Engineer: The target is the acyl-coenzyme A thioesterase THEM4: MVEKRFEEIVQRITNPRELRLNNMLDPYFLGADEEEQTSEILFCTQDWERNQRNEIHGGAIASMFDTAMGVTAAAFGTGNVSTADLQVSFIRPFLSGAFIFATQITSIGKTLIRATCVAREKQSGKIVATASGTFVPFKK

The starting nanobody, numbered sequentially along its chain, is: QLQLVESGGGLVQAGGSMRLSCAASRNVKRYVVGWHRQAPGKQRELVAKIIYESTEYADSVKGRFTISRDNTKNTVYLQMNSLKVEDTAVYYCAAERFVGNDIYWGQGTQVTVSS

Modelled complex:
């Protein structure tokens, strides 16, 4: 059930008819656990995301966290959220490859949804960055 | 909590093969799962790990050991081929949640490789 919500949200934000940050980042839904309120979103590194040292730009990584946590907050919440805050700690450089952004919902209230997220190299499982965020559910 | 139970260890002659099993008390699909080993007088070292379909191995075992999992049985395997005396150790299964820092360990299974 929750996987269908994730798939619908990811499809909506990656609509190929419009060039927006989310479809440029190209998130891929790997799976979720409804009981634990967790998810995994995959990002594969792309050349436009790189800084002048050929590492993935910190701003691109922060955007990946915002997308991963936001989609998760929306899927376990009411389907729509705005980011209220986002904090990222960078641990290792993101080089080339695939990275799993694993999100844990830590609280869901009427006003706020809070989450944490761990980014790992898919190949090695090494943690490369962590984040926390607060998301505000809204109605259209 | 997650519980891990290793089995399949024992005595094997050098050049032989052995398969270890790690039975988990619940699904470990969303965990980084690994095999570690500790030889007498040495520190515990990572041998192999699996995350989704991706695998990684210590240099000392590449080409000889294979990690795999069967999610329908909540079980992770270590196939060990071309065993050497220096592979003698207690082998431990470990699992780390994707979203956290918690690492769960089994009690270990002894592997003894005789020349």
């Amino acid at each position: 059930m929750v996987e269908k919500r994730f798939e619908e949200i990811v499809q909506r934000i990656t609509n190929p008819r419009e060039l927006r940050l989310n479809n440029m980042l190209d998130p891929y839904f790997l799976g979720a656990d409804e009981e634990e309120q967790t998810s995994e979103i995959l990002f594969c590194t792309q050349d436009w995301e790189r800084n002048q040292r050929n590492e993935i730009h910190g701003g691109a990584i922060a955007s990946m966290f915002d997308t991963a946590m936001g989609v998760t907050a929306a899927a376990f919440g009411t389907g729509n959220v705005s980011t209220a805050d986002l904090q990222v700690s960078f641990i290792r450089p993101f080089l080339s490859g695939a990275f799993i952004f694993a999100t844990q919902i830590t609280s869901i209230g009427k006003t706020l949804i809070r989450a944490t997220c761990v980014a790992r190299e898919k190949q090695s499982g090494k943690i490369v960055a962590t984040a926390s965020g607060t998301f505000v559910p809204f109605k259209k | 909590q997650l519980q891990l139970v290793e089995s399949g260890g024992g005595l094997v002659q050098a050049g032989g093969s052995m398969r270890l099993s790690c039975a988990a008390s619940r699904n470990v699909k969303r965990y980084v799962v690994g095999w570690h080993r500790q030889a007498p007088g040495k520190q515990r070292e990572l041998v192999a790990k699996i995350i989704y379909e991706s695998t990684e191995y210590a240099d000392s075992v590449k080409g000889r050991f294979t990690i795999s999992r069967d999610n329908t049985k909540n079980t992770v395997y270590l196939q060990m081929n071309s065993l050497k005396v220096e592979d003698t150790a207690v082998y431990y299964c470990a699992a780390e949640r994707f979203v956290g820092n918690d690492i769960y360990w089994g009690q270990g299974t002894q592997v003894t490789v005789s020349s």

Analyst: All structures here, and all verdicts on whether binding rises, falls or holds, are computed rather than measured.

Engineer: Does R30H reduce binding to the target?

Analyst: Yes, predicted binding drops sharply. In the starting binder, Arg30 of CDR1 lies against target Gly31, Ala32 and Glu40, with a hydrogen bond to the Ala32 backbone and a salt bridge to Glu40. The variant has no reliably modelled pose. The shorter, mostly neutral histidine may fail to replace those interactions in this setting. The start remains the running best.

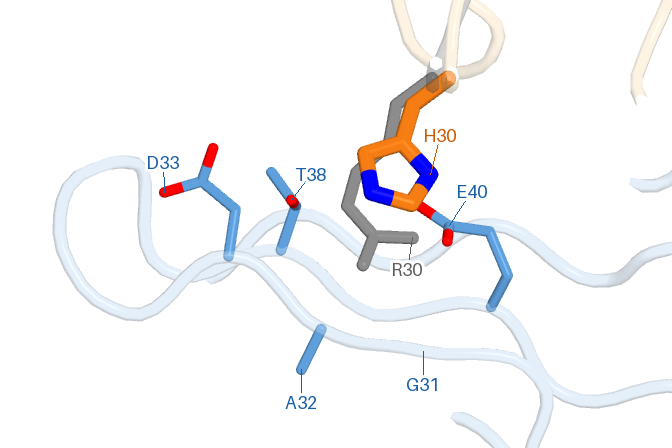
R30H overlaid on the earlier pose near target Gly31, Ala32 and Glu40, with the old side chain gray, the new one orange and target residues blue. Only one of the repeated predictions is pictured each time, with dashes for its possible hydrogen bonds; a bond that most other predictions lack is treated as absent in the text.

Engineer: What happens to affinity when I51N is introduced into the binder?

Analyst: Predicted affinity falls steeply, so Ile51 stays. This CDR2 residue rests against target Ile100, pairing two hydrophobic side chains. With asparagine, the binder cannot be placed confidently. A polar amide may be costly in that spot, or it may unsettle the loop.

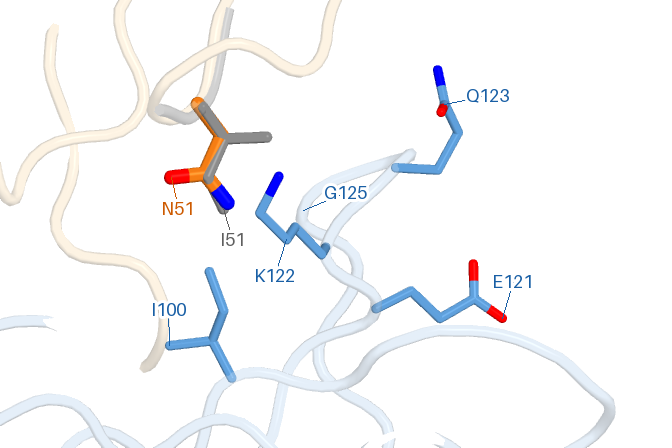
I51N overlaid on the earlier pose, with target Ile100, Lys122 and Gly125.

Engineer: Is E53D a gain-of-affinity substitution?

Analyst: Yes, modelled affinity improves, and Asp53 enters the running best. Both acids form a salt bridge from CDR2 to target Lys122, so the contacts alone don't explain the gain. Aspartate is one methylene shorter and may give up less freedom in making the same pair.

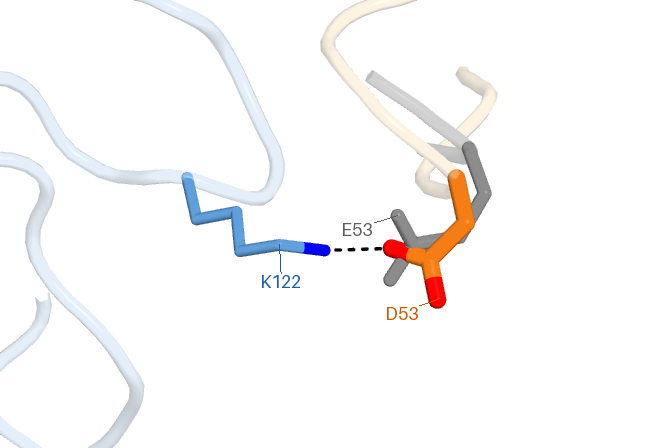
E53D beside target Lys122.

Engineer: Does the F98D variant bind less or more avidly than the running best?

Analyst: Far less avidly, by prediction, and it is set aside. Binder Phe98, in CDR3, leans on target Glu40 and hydrogen-bonds through its backbone to target Arg120. No dependable pose emerges with aspartate. It removes a large nonpolar surface and would put a negative charge near Glu40, and either could hurt.

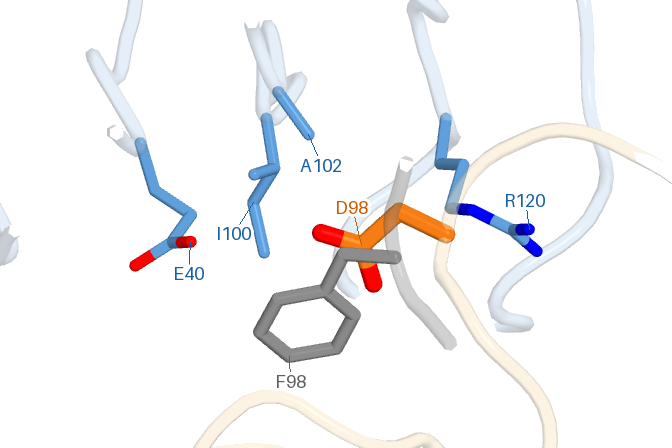
F98D overlaid on the earlier pose, with target Glu40, Ile100, Ala102 and Arg120.

Engineer: Briefly: F98L and binding?

Analyst: It improves predicted binding and is carried forward. Binder Leu98 retains both the contact with target Glu40 and the backbone hydrogen bond to target Arg120. Elsewhere, binder Ile51 now reaches target Gly125, and binder Glu56 meets target Gln123. A smaller side chain that is still hydrophobic may let CDR2 settle closer to that target loop.

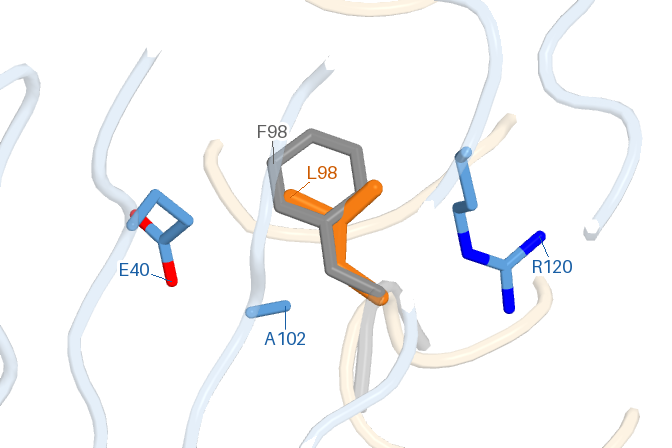
F98L with target Glu40, Ala102 and Arg120.

Engineer: Explain how R30M/K49L/R97L changes binding.

Analyst: It severely erodes computed binding, and none of it is kept. Binder Arg30 pairs with target Glu40, binder Lys49 hydrogen-bonds to the backbone of target Ser124, and binder Arg97 has a salt bridge to target Glu36 and a hydrogen bond to target Gln104. Nonpolar side chains cannot supply those bonds, which plausibly explains why no convincing complex is modelled. The blame cannot be divided among the three.

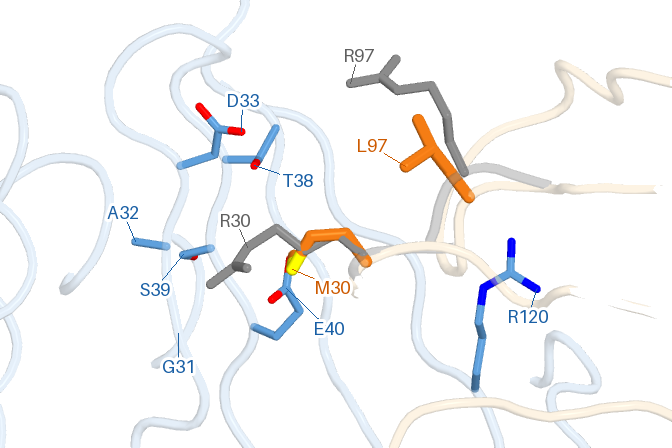
R30M and R97L overlaid on the earlier pose, with target Ala32, Thr38, Glu40 and Arg120.

Engineer: With Asp53 and Leu98 now in the binder, does I51N reduce binding?

Analyst: Yes, the predicted loss is again large, and the pose is uncertain. Binder Ile51 now touches target Gly125 as well as Ile100, and it stays. The same result in two backgrounds suggests that asparagine itself suits this position poorly.

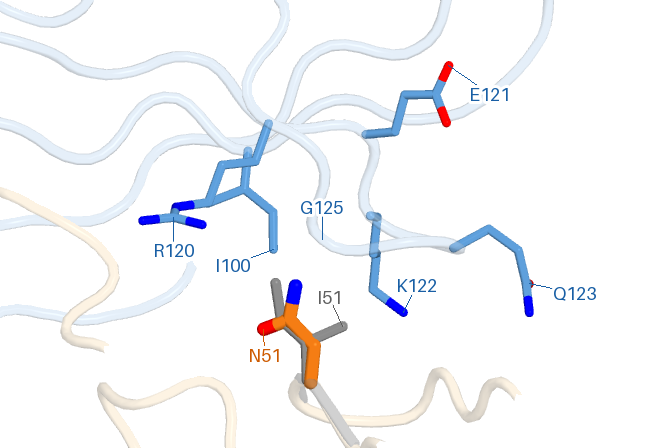
I51N overlaid on the earlier pose, with target Ile100, Arg120 and Gly125.

Engineer: What happens to affinity with K49H?

Analyst: Expected affinity holds about steady, and the running best keeps Lys49. Like lysine, histidine at this CDR2 position sits against target Ser124 and hydrogen-bonds to its backbone. It adds a bond to the backbone of target Gln123. However, binder Ile51 parts from target Ile100 and Gly125, and binder Ser54 from target Gln123, so gains and losses may cancel.

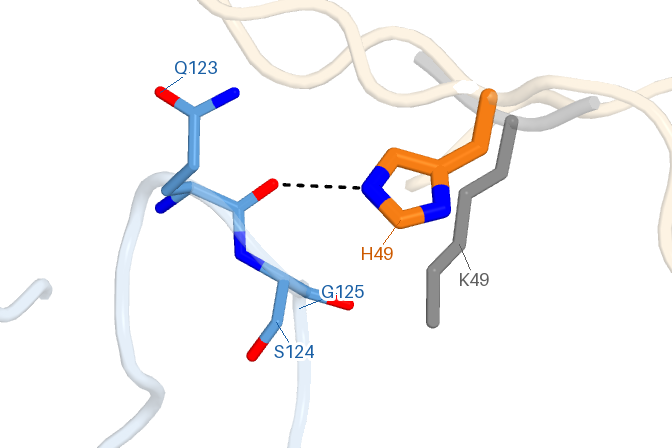
K49H with target Gln123, Ser124 and Gly125.

Engineer: Is R30W/S54N/L98F a gain-of-affinity combination?

Analyst: No, it greatly reduces predicted affinity and is dropped, with no trustworthy pose to inspect. Tryptophan puts a bulky neutral ring where binder Arg30 pairs with target Glu40. Asparagine may disturb the hydrogen bond from binder Ser54, in CDR2, to target Lys122. L98F undoes an earlier gain, though its share of this loss is unknown.

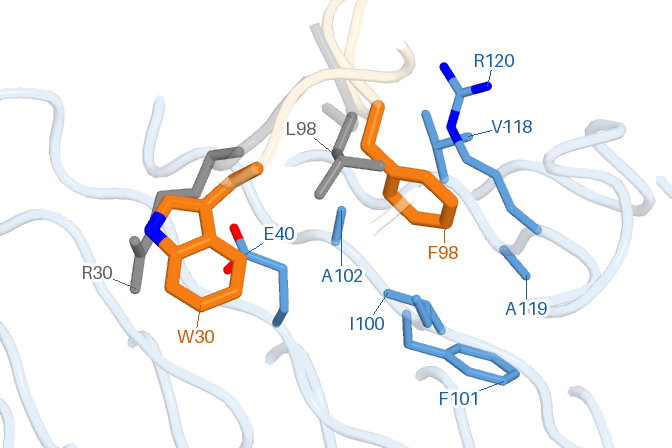
R30W and L98F overlaid on the earlier pose, with target Glu40, Ile100, Ala102 and Arg120.

Engineer: Does S54D/E96Y/L98N bind less or more avidly than the running best?

Analyst: Much less avidly in the predictions, so the running best stands. Binder Glu96, in CDR3, forms a salt bridge with target Arg120 that tyrosine cannot make. Asparagine makes binder position 98 polar where leucine rests on target Glu40, and aspartate at 54 adds a charge next to the binder's own Asp53. Any of these could contribute, and the variant's placement is unresolved.

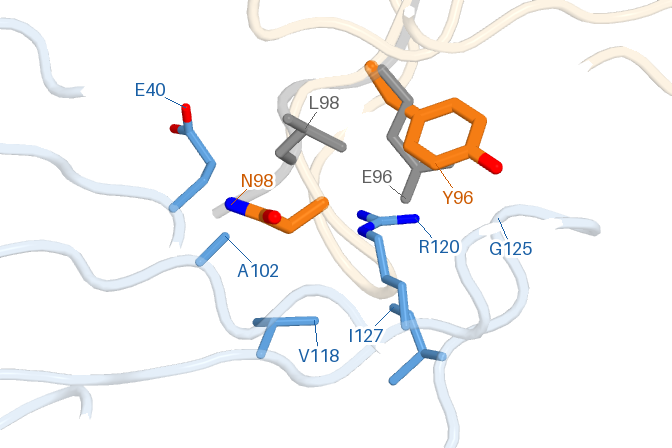
L98N and E96Y overlaid on the earlier pose, with target Glu40, Val118 and Arg120.

Engineer: Briefly: I51E and binding?

Analyst: It badly impairs modelled binding, leaves no reliable pose and is not kept. Glutamate would bring a charge to where binder Ile51 meets target Ile100 and Gly125. As with asparagine, the likely cost is stripping water from a polar group without giving it a partner.

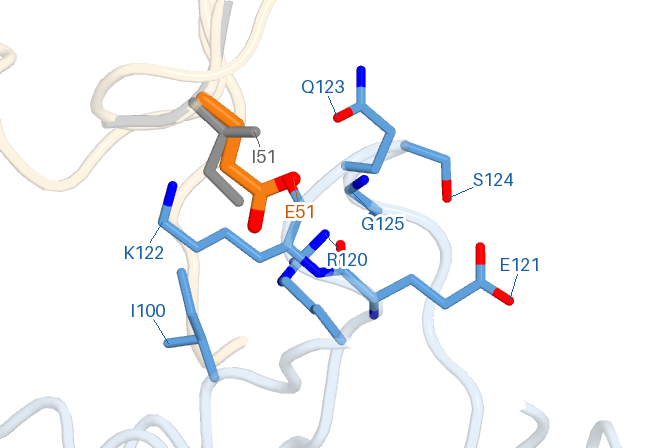
I51E overlaid on the earlier pose, with target Ile100, Lys122 and Gly125.

Engineer: Explain how R30H/V32I/V99A changes binding.

Analyst: It boosts predicted binding, and all three substitutions join the running best. Binder His30 keeps arginine's packing and its bond to the target Ala32 backbone, adds contact with target Asp33, and exchanges the salt bridge to target Glu40 for a hydrogen bond. Also in CDR1, Val32 only grazes target Arg120, whereas the larger Ile32 rests on it and on target Gly125. In CDR3, Ala99 keeps valine's contacts with target Thr38 and Ala102 but gives up Thr103 and Gln104.

Elsewhere, binder Arg26 gains salt bridges to target Asp33 and Glu35 and packs against target Glu36, while binder Ile51 loses its target contacts. R30H alone fares very poorly in the starting binder, so histidine seems to depend on the surrounding sequence. No single substitution can take the credit.

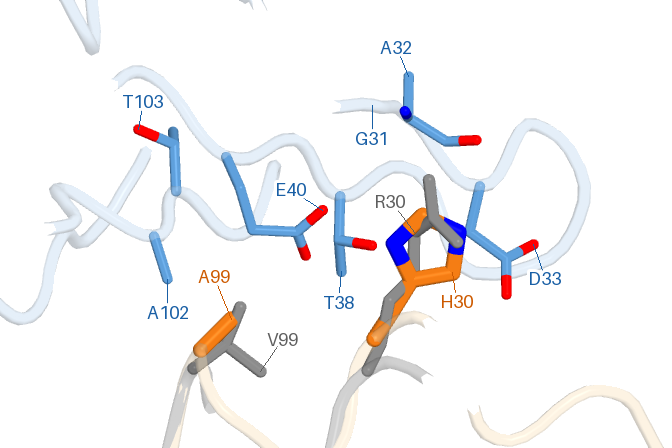
R30H and V99A with target Ala32, Asp33, Thr38, Glu40 and Ala102.

Engineer: Does K29R/E56Q/E96D reduce binding?

Analyst: Yes, computed binding falls a long way, and the variant is set aside without a credible pose. Binder Lys29, in CDR1, only brushes target Glu3, Leu30 and Gly31, while binder Glu56 lies against target Gln123 and Ser124. Shortening binder Glu96 might strain its salt bridge to target Arg120, but the bulkier residue at 29 or the lost charge at 56 could also matter.

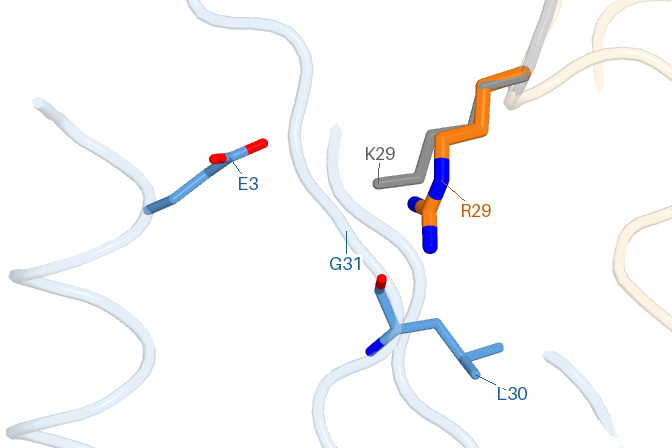
K29R overlaid on the earlier pose, with target Glu3, Leu30 and Gly31.

Engineer: What happens to affinity when N101E is introduced?

Analyst: Predicted affinity stays about level, so Asn101 remains. This CDR3 residue hardly reaches target Arg120, and glutamate lies against target Ile127 instead. The new acid forms no salt bridge with Arg120, which may be why it adds little.

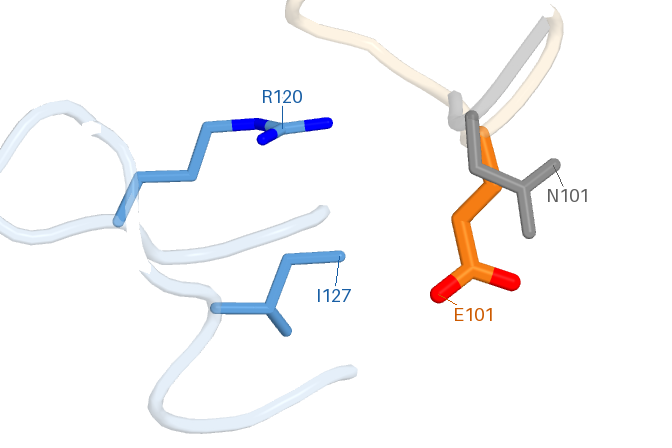
N101E with target Arg120 and Ile127.

Engineer: Is E56Y a gain-of-affinity substitution?

Analyst: No, it reduces modelled affinity and is not kept. Binder Glu56, in CDR2, sits against target Gln123 and Ser124, whereas tyrosine finds no lasting contact. Binder Lys49 also loses its packing against Ser124. The ring probably fits this target loop less well than the flexible glutamate.

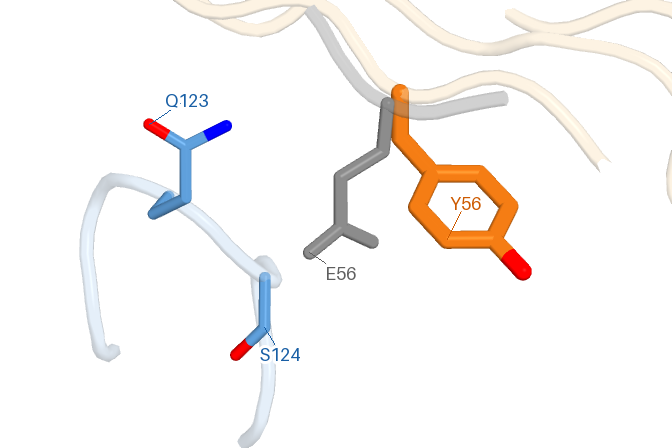
E56Y with target Gln123 and Ser124.

Engineer: Which design ranks best overall?

Analyst: The one carrying R30H/V32I/E53D/F98L/V99A. It is predicted to bind far better than the start, with a confidently modelled interface. Its sequence is: QLQLVESGGGLVQAGGSMRLSCAASRNVKHYIVGWHRQAPGKQRELVAKIIYDSTEYADSVKGRFTISRDNTKNTVYLQMNSLKVEDTAVYYCAAERLAGNDIYWGQGTQVTVSS

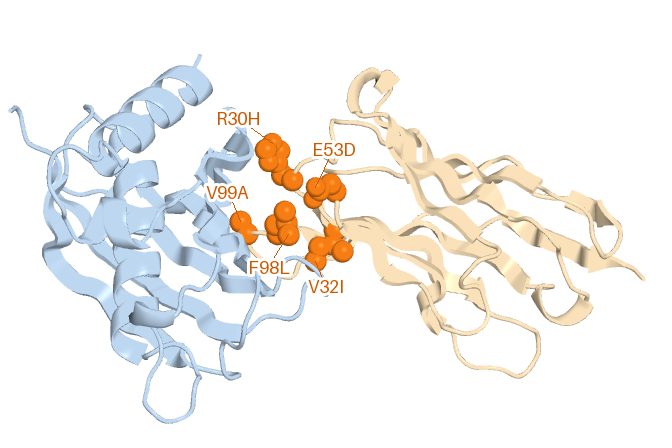
The whole final complex, with the target pale blue, the binder pale orange and the side chains that differ from the start as orange spheres.

Engineer: What does this target want from a binder?

Analyst: The predictions favor matched charges around compact packing. In CDR1, Arg26 pairs with target Asp33, Glu35 and Glu36, and Ile32 covers target Arg120 and Gly125. Binder position 30 favors a polar partner for target Glu40, either arginine or, in the final setting, histidine.

In CDR2, Tyr52 hydrogen-bonds to that same glutamate and rests on target Leu30 and Ile100. The short acid Asp53 and the hydroxyl of Ser54 engage target Lys122, while binder Lys49, Thr55 and Glu56 hold target Gln123 and Ser124. Histidine serves about equally at 49.

In CDR3, Glu96 pairs with target Arg120, which also bonds to the backbones of binder Arg97, Leu98 and Gly100. Leucine is favored over phenylalanine at 98, and alanine suffices at 99 in the final combination.

The predictions disfavor asparagine or glutamate at binder position 51, aspartate at 98 and tyrosine at 56. Combinations that replace Glu96 or strip several basic side chains also fare poorly, although their individual effects remain unseparated.